Researcher: The target is the tail terminator protein from unclassified Caudoviricetes, or possibly one domain of it.

Target sequence: MNPIEARNAMLDRFVEAWKPTGFQYRVENMKALDGQPAIPTGDSPWAKVTIRHEDGATTSLTGAHGVRRYEAVGYIIVQLFAPSGDANTKLYELADMLVSAFTKLTPHDCITYSRQRFQEKPGATGMAQVNFFTDFSYESER

Starting minibinder: NRLKERFEEFLEELEEAIEDFLKEAEEAGFSKARDYYREMRELIFESKKLDYDQYEEYRFKAQKRYHRDYREFRREHHKDHKDHKDHKDHKDH

Structure prediction before any mutation:
Amino acid sequence: MNPIEARNAMLDRFVEAWKPTGFQYRVENMKALDGQPAIPTGDSPWAKVTIRHEDGATTSLTGAHGVRRYEAVGYIIVQLFAPSGDANTKLYELADMLVSAFTKLTPHDCITYSRQRFQEKPGATGMAQVNFFTDFSYESER
Amino acid sequence: NRLKERFEEFLEELEEAIEDFLKEAEEAGFSKARDYYREMRELIFESKKLDYDQYEEYRFKAQKRYHRDYREFRREHHKDHKDHKDHKDHKDH
Repeated sequence: MNPIEARNAMLDRFVEAWKPTGFQYRVENMKALDGQPAIPTGDSPWAKVTIRHEDGATTSLTGAHGVRRYEAVGYIIVQLFAPSGDANTKLYELADMLVSAFTKLTPHDCITYSRQRFQEKPGATGMAQVNFFTDFSYESER
Repeated sequence: NRLKERFEEFLEELEEAIEDFLKEAEEAGFSKARDYYREMRELIFESKKLDYDQYEEYRFKAQKRYHRDYREFRREHHKDHKDHKDHKDHKDH
């Protein structure tokens, strides 16, 4: 699996979980859909997804029998935004949904997720924020 | 409580995944299918002895084991399945 395939698989998992909500989302370093602002307007919940690869590590099977395997590692940040005033109830519901999405086992891409965690952020005027995090790893071949 | 529920959901999904793996692998004639299945069944049995503070580390390791076994199956199954599928259409291997 290469980094592009992995990114697409991780985004697909997020989108599959997010799509039933009907809320908007944005992906860091991707243009919004035509006619949509970079930051959604209005008072509906929305999310910004960031996928960051860290420096990878070569597996212990390097070079044996002409196959090099590389463990790619990184993390996903989903910044969740929703109208303030409900003690972050909506944001925790959305974060909980993402925990379920990224603990669900799927065999297709063999991406391993771990350390799902939350970070509360000070709210901006009218909008509250909670960040969801998960680590990921997958095997890449060179 | 939430941790327990999520861990139980993970175990149910893992059981379904390894049963589907076994079915697919045996139909493809993958000779290691029963060995890999037994390994995953042992992991599920061991999980019943865990305290909740061990569940996250266990979930991570169980995922990696399942993904390793499934990748090895996919490599051999893709080759064997391709040879079976391509046996009629591709004669140069």

Modeller: All the structures and binding effects here are computed from modelled interfaces, and none is measured.

Researcher: The first step combines Y52E and K61R in the binder's third helix. What happens?

Modeller: Predicted affinity increases greatly, and this variant becomes the reference. Neither position keeps a steady contact with the target, before or after, so the contacts don't explain the gain. An effect on the binder's own helix is possible, but neither mutation can be credited separately.

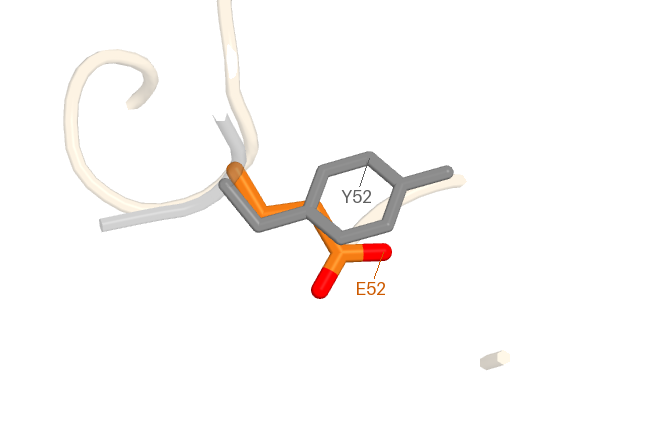
The binder's Y52E site, with the old side chain gray and the new one orange; target residues, blue in these close-ups, are too distant to appear. Only one of the repeated predictions is pictured each time, with dashes for its possible hydrogen bonds; only those that persist from model to model count as bonds in the text.

Researcher: What about R6Y, in the first helix?

Modeller: It is predicted to bind far worse, so R6 stays. That arginine forms a salt bridge with target D96, hydrogen bonds to the D96 backbone and to S100, and rests against V99. With tyrosine, the model cannot place the binder reliably. Losing the positive charge and flexible reach beside an acidic residue is a likely cause.

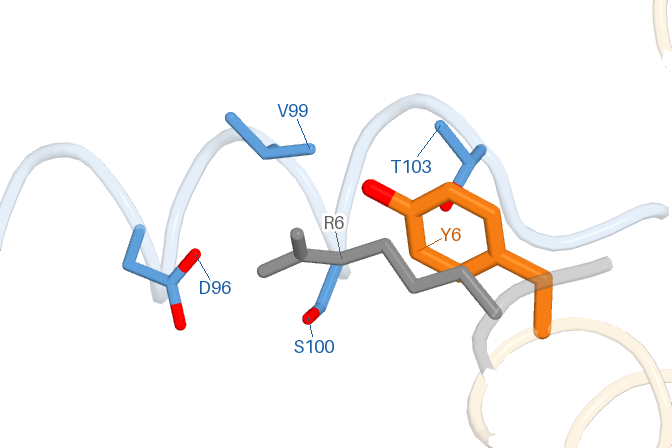
R6Y, with target D96, V99, S100 and T103.

Researcher: And D92N, in the binder's tail?

Modeller: Predicted affinity is essentially unchanged, and the reference keeps D92. Neither aspartate nor asparagine makes a lasting contact with the target, which suggests this charge matters little to the interface.

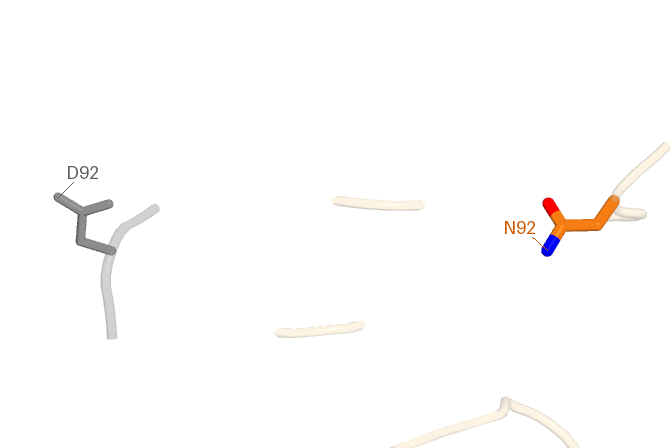
D92N, with the old binder laid onto the new pose and no target residue near enough to draw.

Researcher: How does the binder fare with R59K and Y66F, both in the third helix?

Modeller: By the model, it is much less likely to bind, and both mutations are dropped. In the reference, R59 lies against target T103, and Y66 against target L105 and P107. Lysine keeps the charge but lacks arginine's broad hydrogen-bonding group, while phenylalanine keeps the ring but lacks the hydroxyl. Either could matter, and the variant's pose is too uncertain to tell.

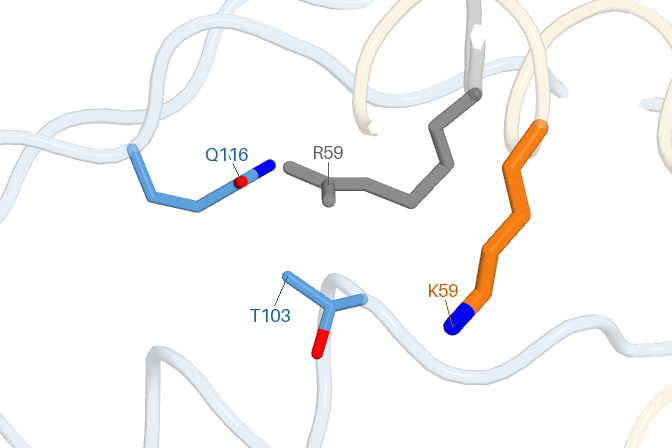
R59K beside target T103 and Q116, with the variant laid onto the earlier design's pose.

Researcher: What does R59A do by itself?

Modeller: Predicted affinity decreases sharply, with no dependable pose, so the reference holds. Alanine has neither the charge of R59 nor the length it uses to reach target T103. Since nothing else is mutated, this points to a real role for the arginine in the modelled interface.

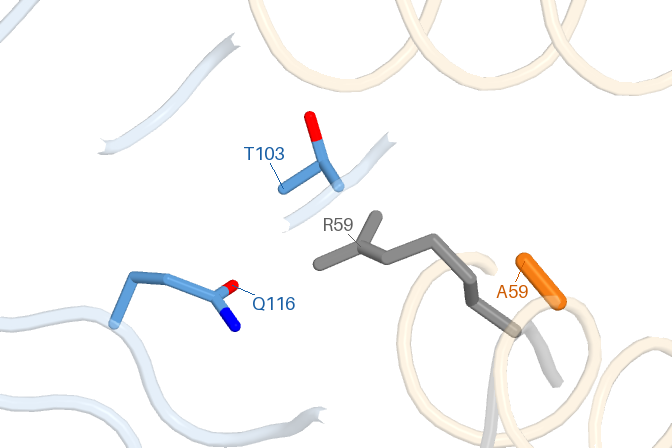
R59A beside target T103 and Q116, overlaid on the earlier design's pose.

Researcher: Suppose the step is R6H with Y66I?

Modeller: That pair is predicted to bind much worse and is set aside. Histidine is shorter than R6 and mostly neutral, probably a poor partner for target D96. Isoleucine replaces the flat ring that covers target L105 and P107 with a shorter, branched group. The model settles on no clear arrangement, and the loss cannot be divided between them.

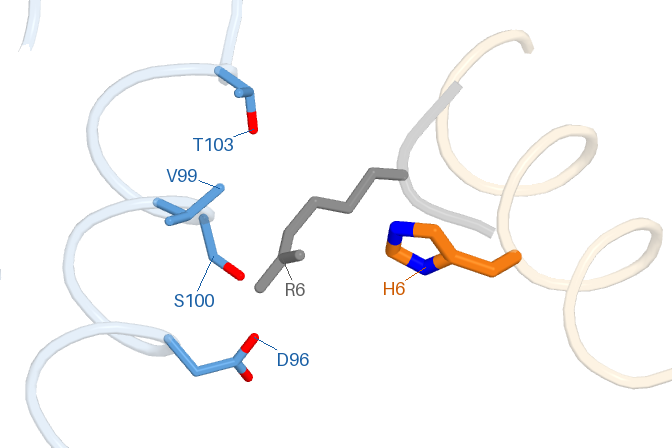
R6H with target D96, V99, S100 and T103, shown on the earlier design's pose.

Researcher: How about E13Y, in the first helix?

Modeller: The model makes this variant far less likely to bind, so it is not kept. Binder E13 sits against target K104 and hydrogen bonds to the backbone of L105. A rigid aromatic ring may be too bulky so close to that loop, though this is an inference, as the variant has no trustworthy pose.

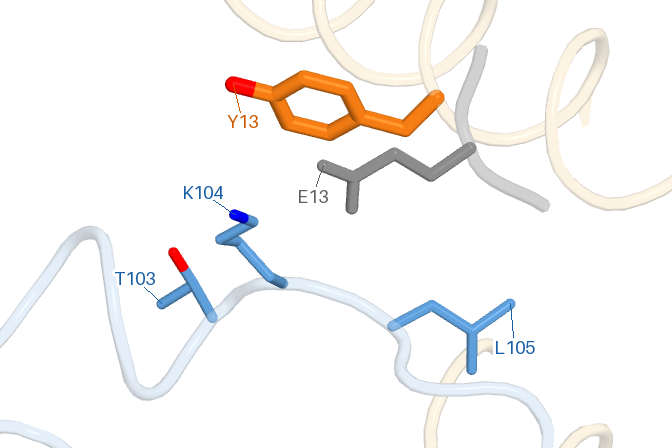
E13Y with target T103, K104 and L105, placed on the earlier design's pose.

Researcher: And L50E, in the loop before the binder's third helix?

Modeller: There is a large decrease in predicted affinity, and L50 stays. The leucine has no steady target contact and the variant's placement is uncertain, so the interface offers no explanation. Perhaps a charge here disturbs how the binder's helices fit together.

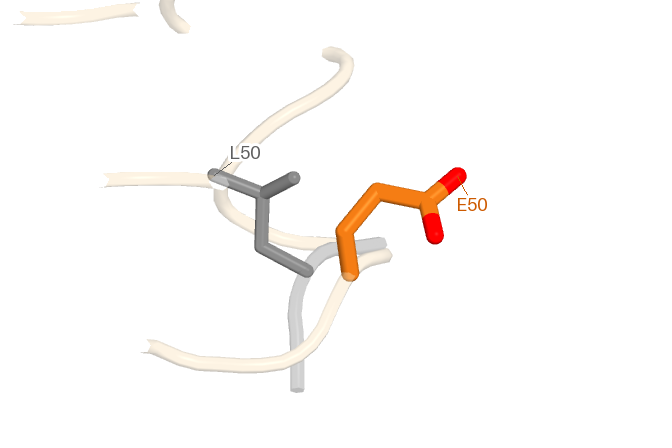
L50E on the earlier design's pose, with no target residue in drawing range.

Researcher: What comes of pairing E13W with H67M?

Modeller: The binder is predicted to bind far worse, and neither mutation carries forward. Tryptophan puts another large ring where E13 meets target K104 and L105. Binder H67, in the third helix, nestles among target L105, C110, I111 and T112 and hydrogen bonds to T112, a bond methionine is poorly suited to make. No convincing pose emerges, and either mutation could be responsible.

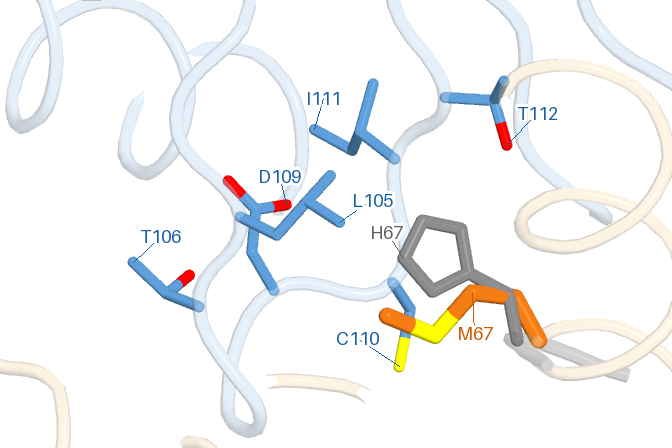
H67M, with target L105, T106, D109, C110, I111 and T112.

Researcher: What about E13S alone?

Modeller: Predicted affinity increases, making this the new reference. Serine keeps the contact with target K104 and the hydrogen bond to the L105 backbone, and it also packs against L105. Nearby, binder E9 gains a hydrogen bond to target S100 and a contact with K104, while binder F10 meets target T103. Binder R6 gives up its bond to S100. A small polar side chain seems to let the first helix settle more closely, which would also fit the results with aromatic rings.

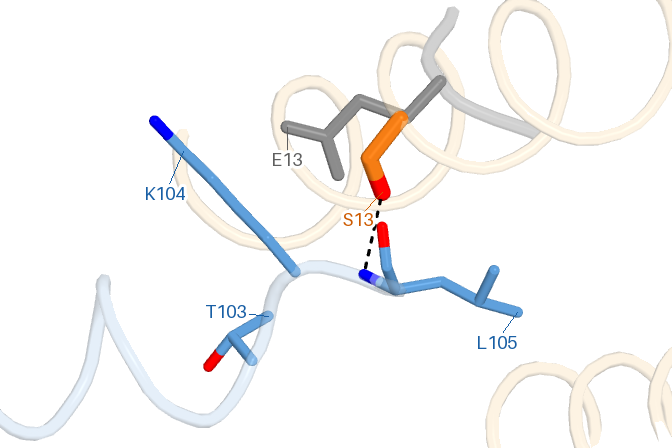
E13S, with target T103, K104 and L105.

Researcher: What if S13E is combined with S47G, in the second helix?

Modeller: It is predicted to bind worse, so both serines remain. Glutamate still touches target K104 and L105 and bonds to the L105 backbone. However, binder E9 and F10 lose their new contacts, and R6 regains its bond to target S100. That reversal supports a preference for serine at 13. Position 47 has no steady target contact either way, but glycine can loosen a helix and may contribute.

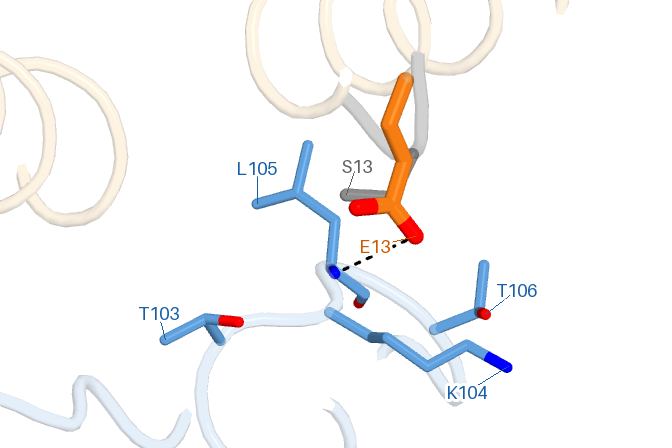
S13E, with target T103, K104, L105 and T106.

Researcher: Does E24Q, further along the first helix, change anything?

Modeller: The variant is about as likely to bind as the reference, by the model, and E24 is retained. Both glutamate and glutamine only graze target H108, so the charge appears to count for little in this design.

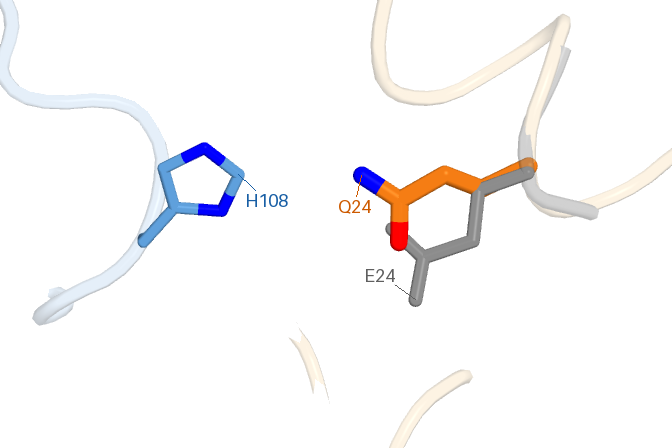
E24Q, with target H108.

Researcher: And D20V, one helical turn earlier?

Modeller: This one is predicted to bind better and takes over as the reference. Aspartate hydrogen bonds to target H108, whereas valine packs against target P107, whose nonpolar ring suits a small hydrophobic partner. Binder E24 now bonds to H108, and binder H67 gains contact with target L105. The hydrogen bonds from binder H67 to the target's I111 backbone and from binder Y70 to H108 are lost. The added packing plausibly outweighs those losses.

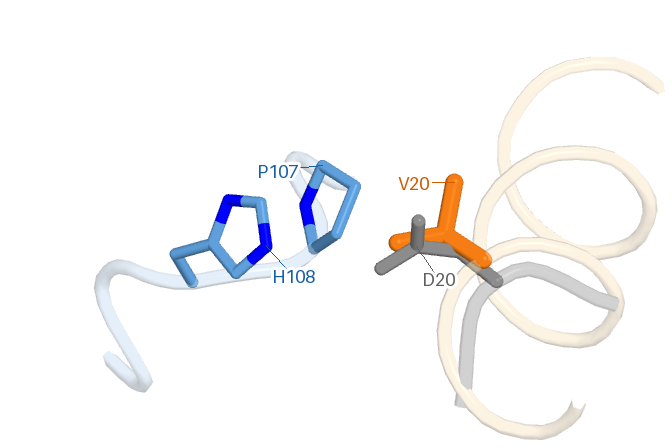
D20V, with target P107 and H108.

Researcher: How do R59K and F60E do together?

Modeller: Predicted affinity decreases, and the reference is unchanged. Here R59 packs on target T103 and hydrogen bonds to Q116 and the backbones of T103 and Y113, while lysine merely brushes Q116. Binder F60 covers target T112 and S114, which glutamate hardly reaches. Binder K64 also loses its bond to target S137, Y66 its bond to the P107 backbone, and H67 its contact with L105. Gains elsewhere, including bonds from binder H67 to the I111 backbone and Y70 to H108, apparently don't compensate.

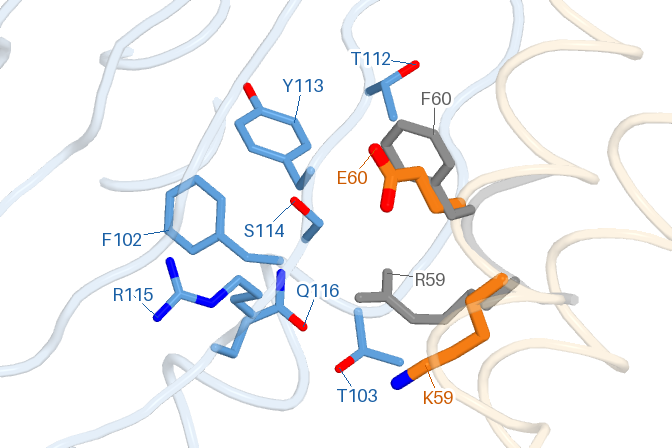
R59K and F60E, with target F102, T103, T112, Y113, S114, R115 and Q116.

Researcher: And R59K on its own?

Modeller: By the model it is less likely to bind, so R59 stays. Lysine makes only glancing contact with target T103 and Q116, without arginine's hydrogen bonds. Binder E56 and Y66 lose their bonds to the backbones of target R115 and P107, and binder F60 slips off S114, although Y70 regains its bond to H108. Positive charge alone seems insufficient here. This mutation could also account for the previous step's loss, leaving the effect of F60E unresolved.

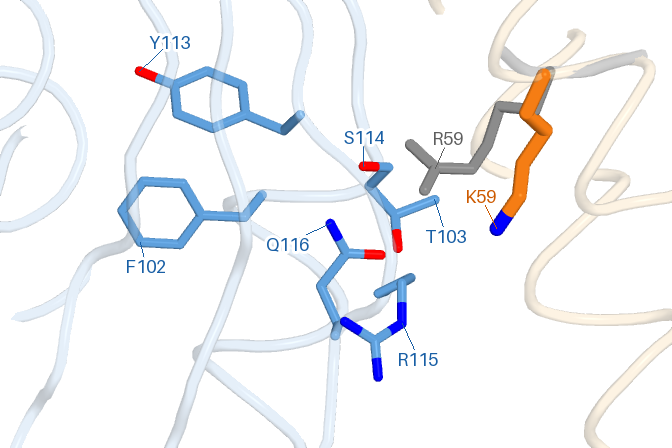
R59K, with target F102, T103, Y113, S114, R115 and Q116.

Researcher: What happens with D51Q, in the loop leading into the third helix?

Modeller: It is predicted to bind much worse and is discarded. D51 has no stable target contact and the variant cannot be positioned with confidence, so the contacts leave this unexplained. Aspartate often caps the start of a helix, which might be its role here.

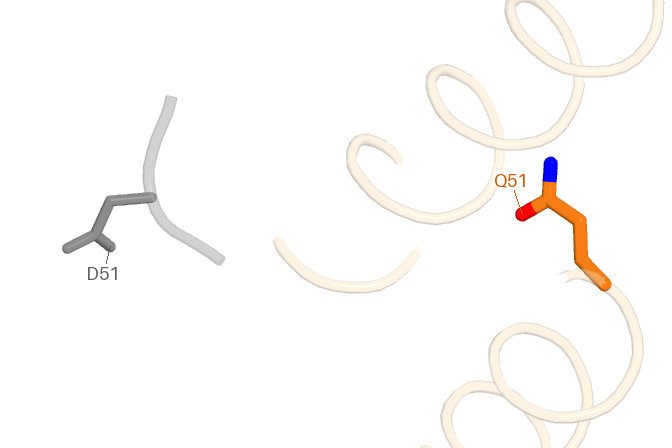
D51Q laid onto the earlier design's pose, with no target residue close enough to show.

Researcher: Which design comes out best overall?

Modeller: The one carrying E13S, D20V, Y52E and K61R. It is predicted to bind far better than the starting binder, and its interface is modelled with confidence.

Final sequence: NRLKERFEEFLESLEEAIEVFLKEAEEAGFSKARDYYREMRELIFESKKLDEDQYEEYRFRAQKRYHRDYREFRREHHKDHKDHKDHKDHKDH

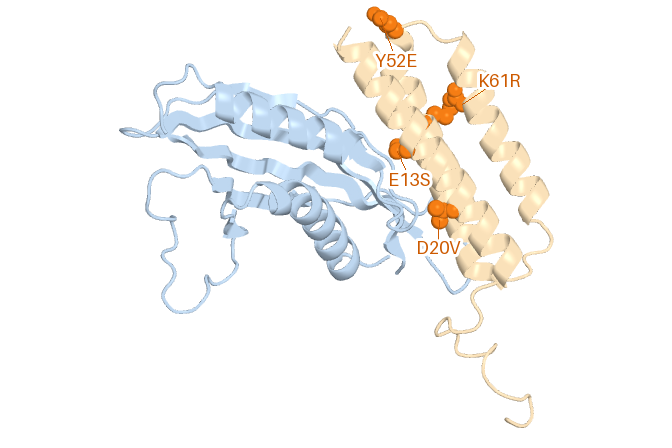
The whole final complex, with the target pale blue, the binder pale orange and side chains that differ from the start as orange spheres.

Researcher: So what does this target want from a binder?

Modeller: The predictions favor two helices gripping the target's stretch from D96 to Q116. On the binder's first helix, R2 and R6 supply positive charge for target D96, while E9 and F10 meet S100 and T103. Position 13 does best small and polar, against the target's K104 and L105, and position 20 small and hydrophobic, against P107.

On the third helix, they favor arginine at 59, able to bond to the target's backbone and Q116. Binder F60, Y66, H67 and Y70 lay rings over the target from L105 to S114, while binder K64 pairs with target E71, and R71 and R75 with E139. These roles rest mainly on modelled contacts, since none is isolated by a single mutation.

The predictions argue against aromatic rings at binder positions 6 and 13, and against lysine or alanine at 59. Away from the interface, they favor keeping L50, D51 and the E52 and R61 pair, which may matter through the binder's own shape.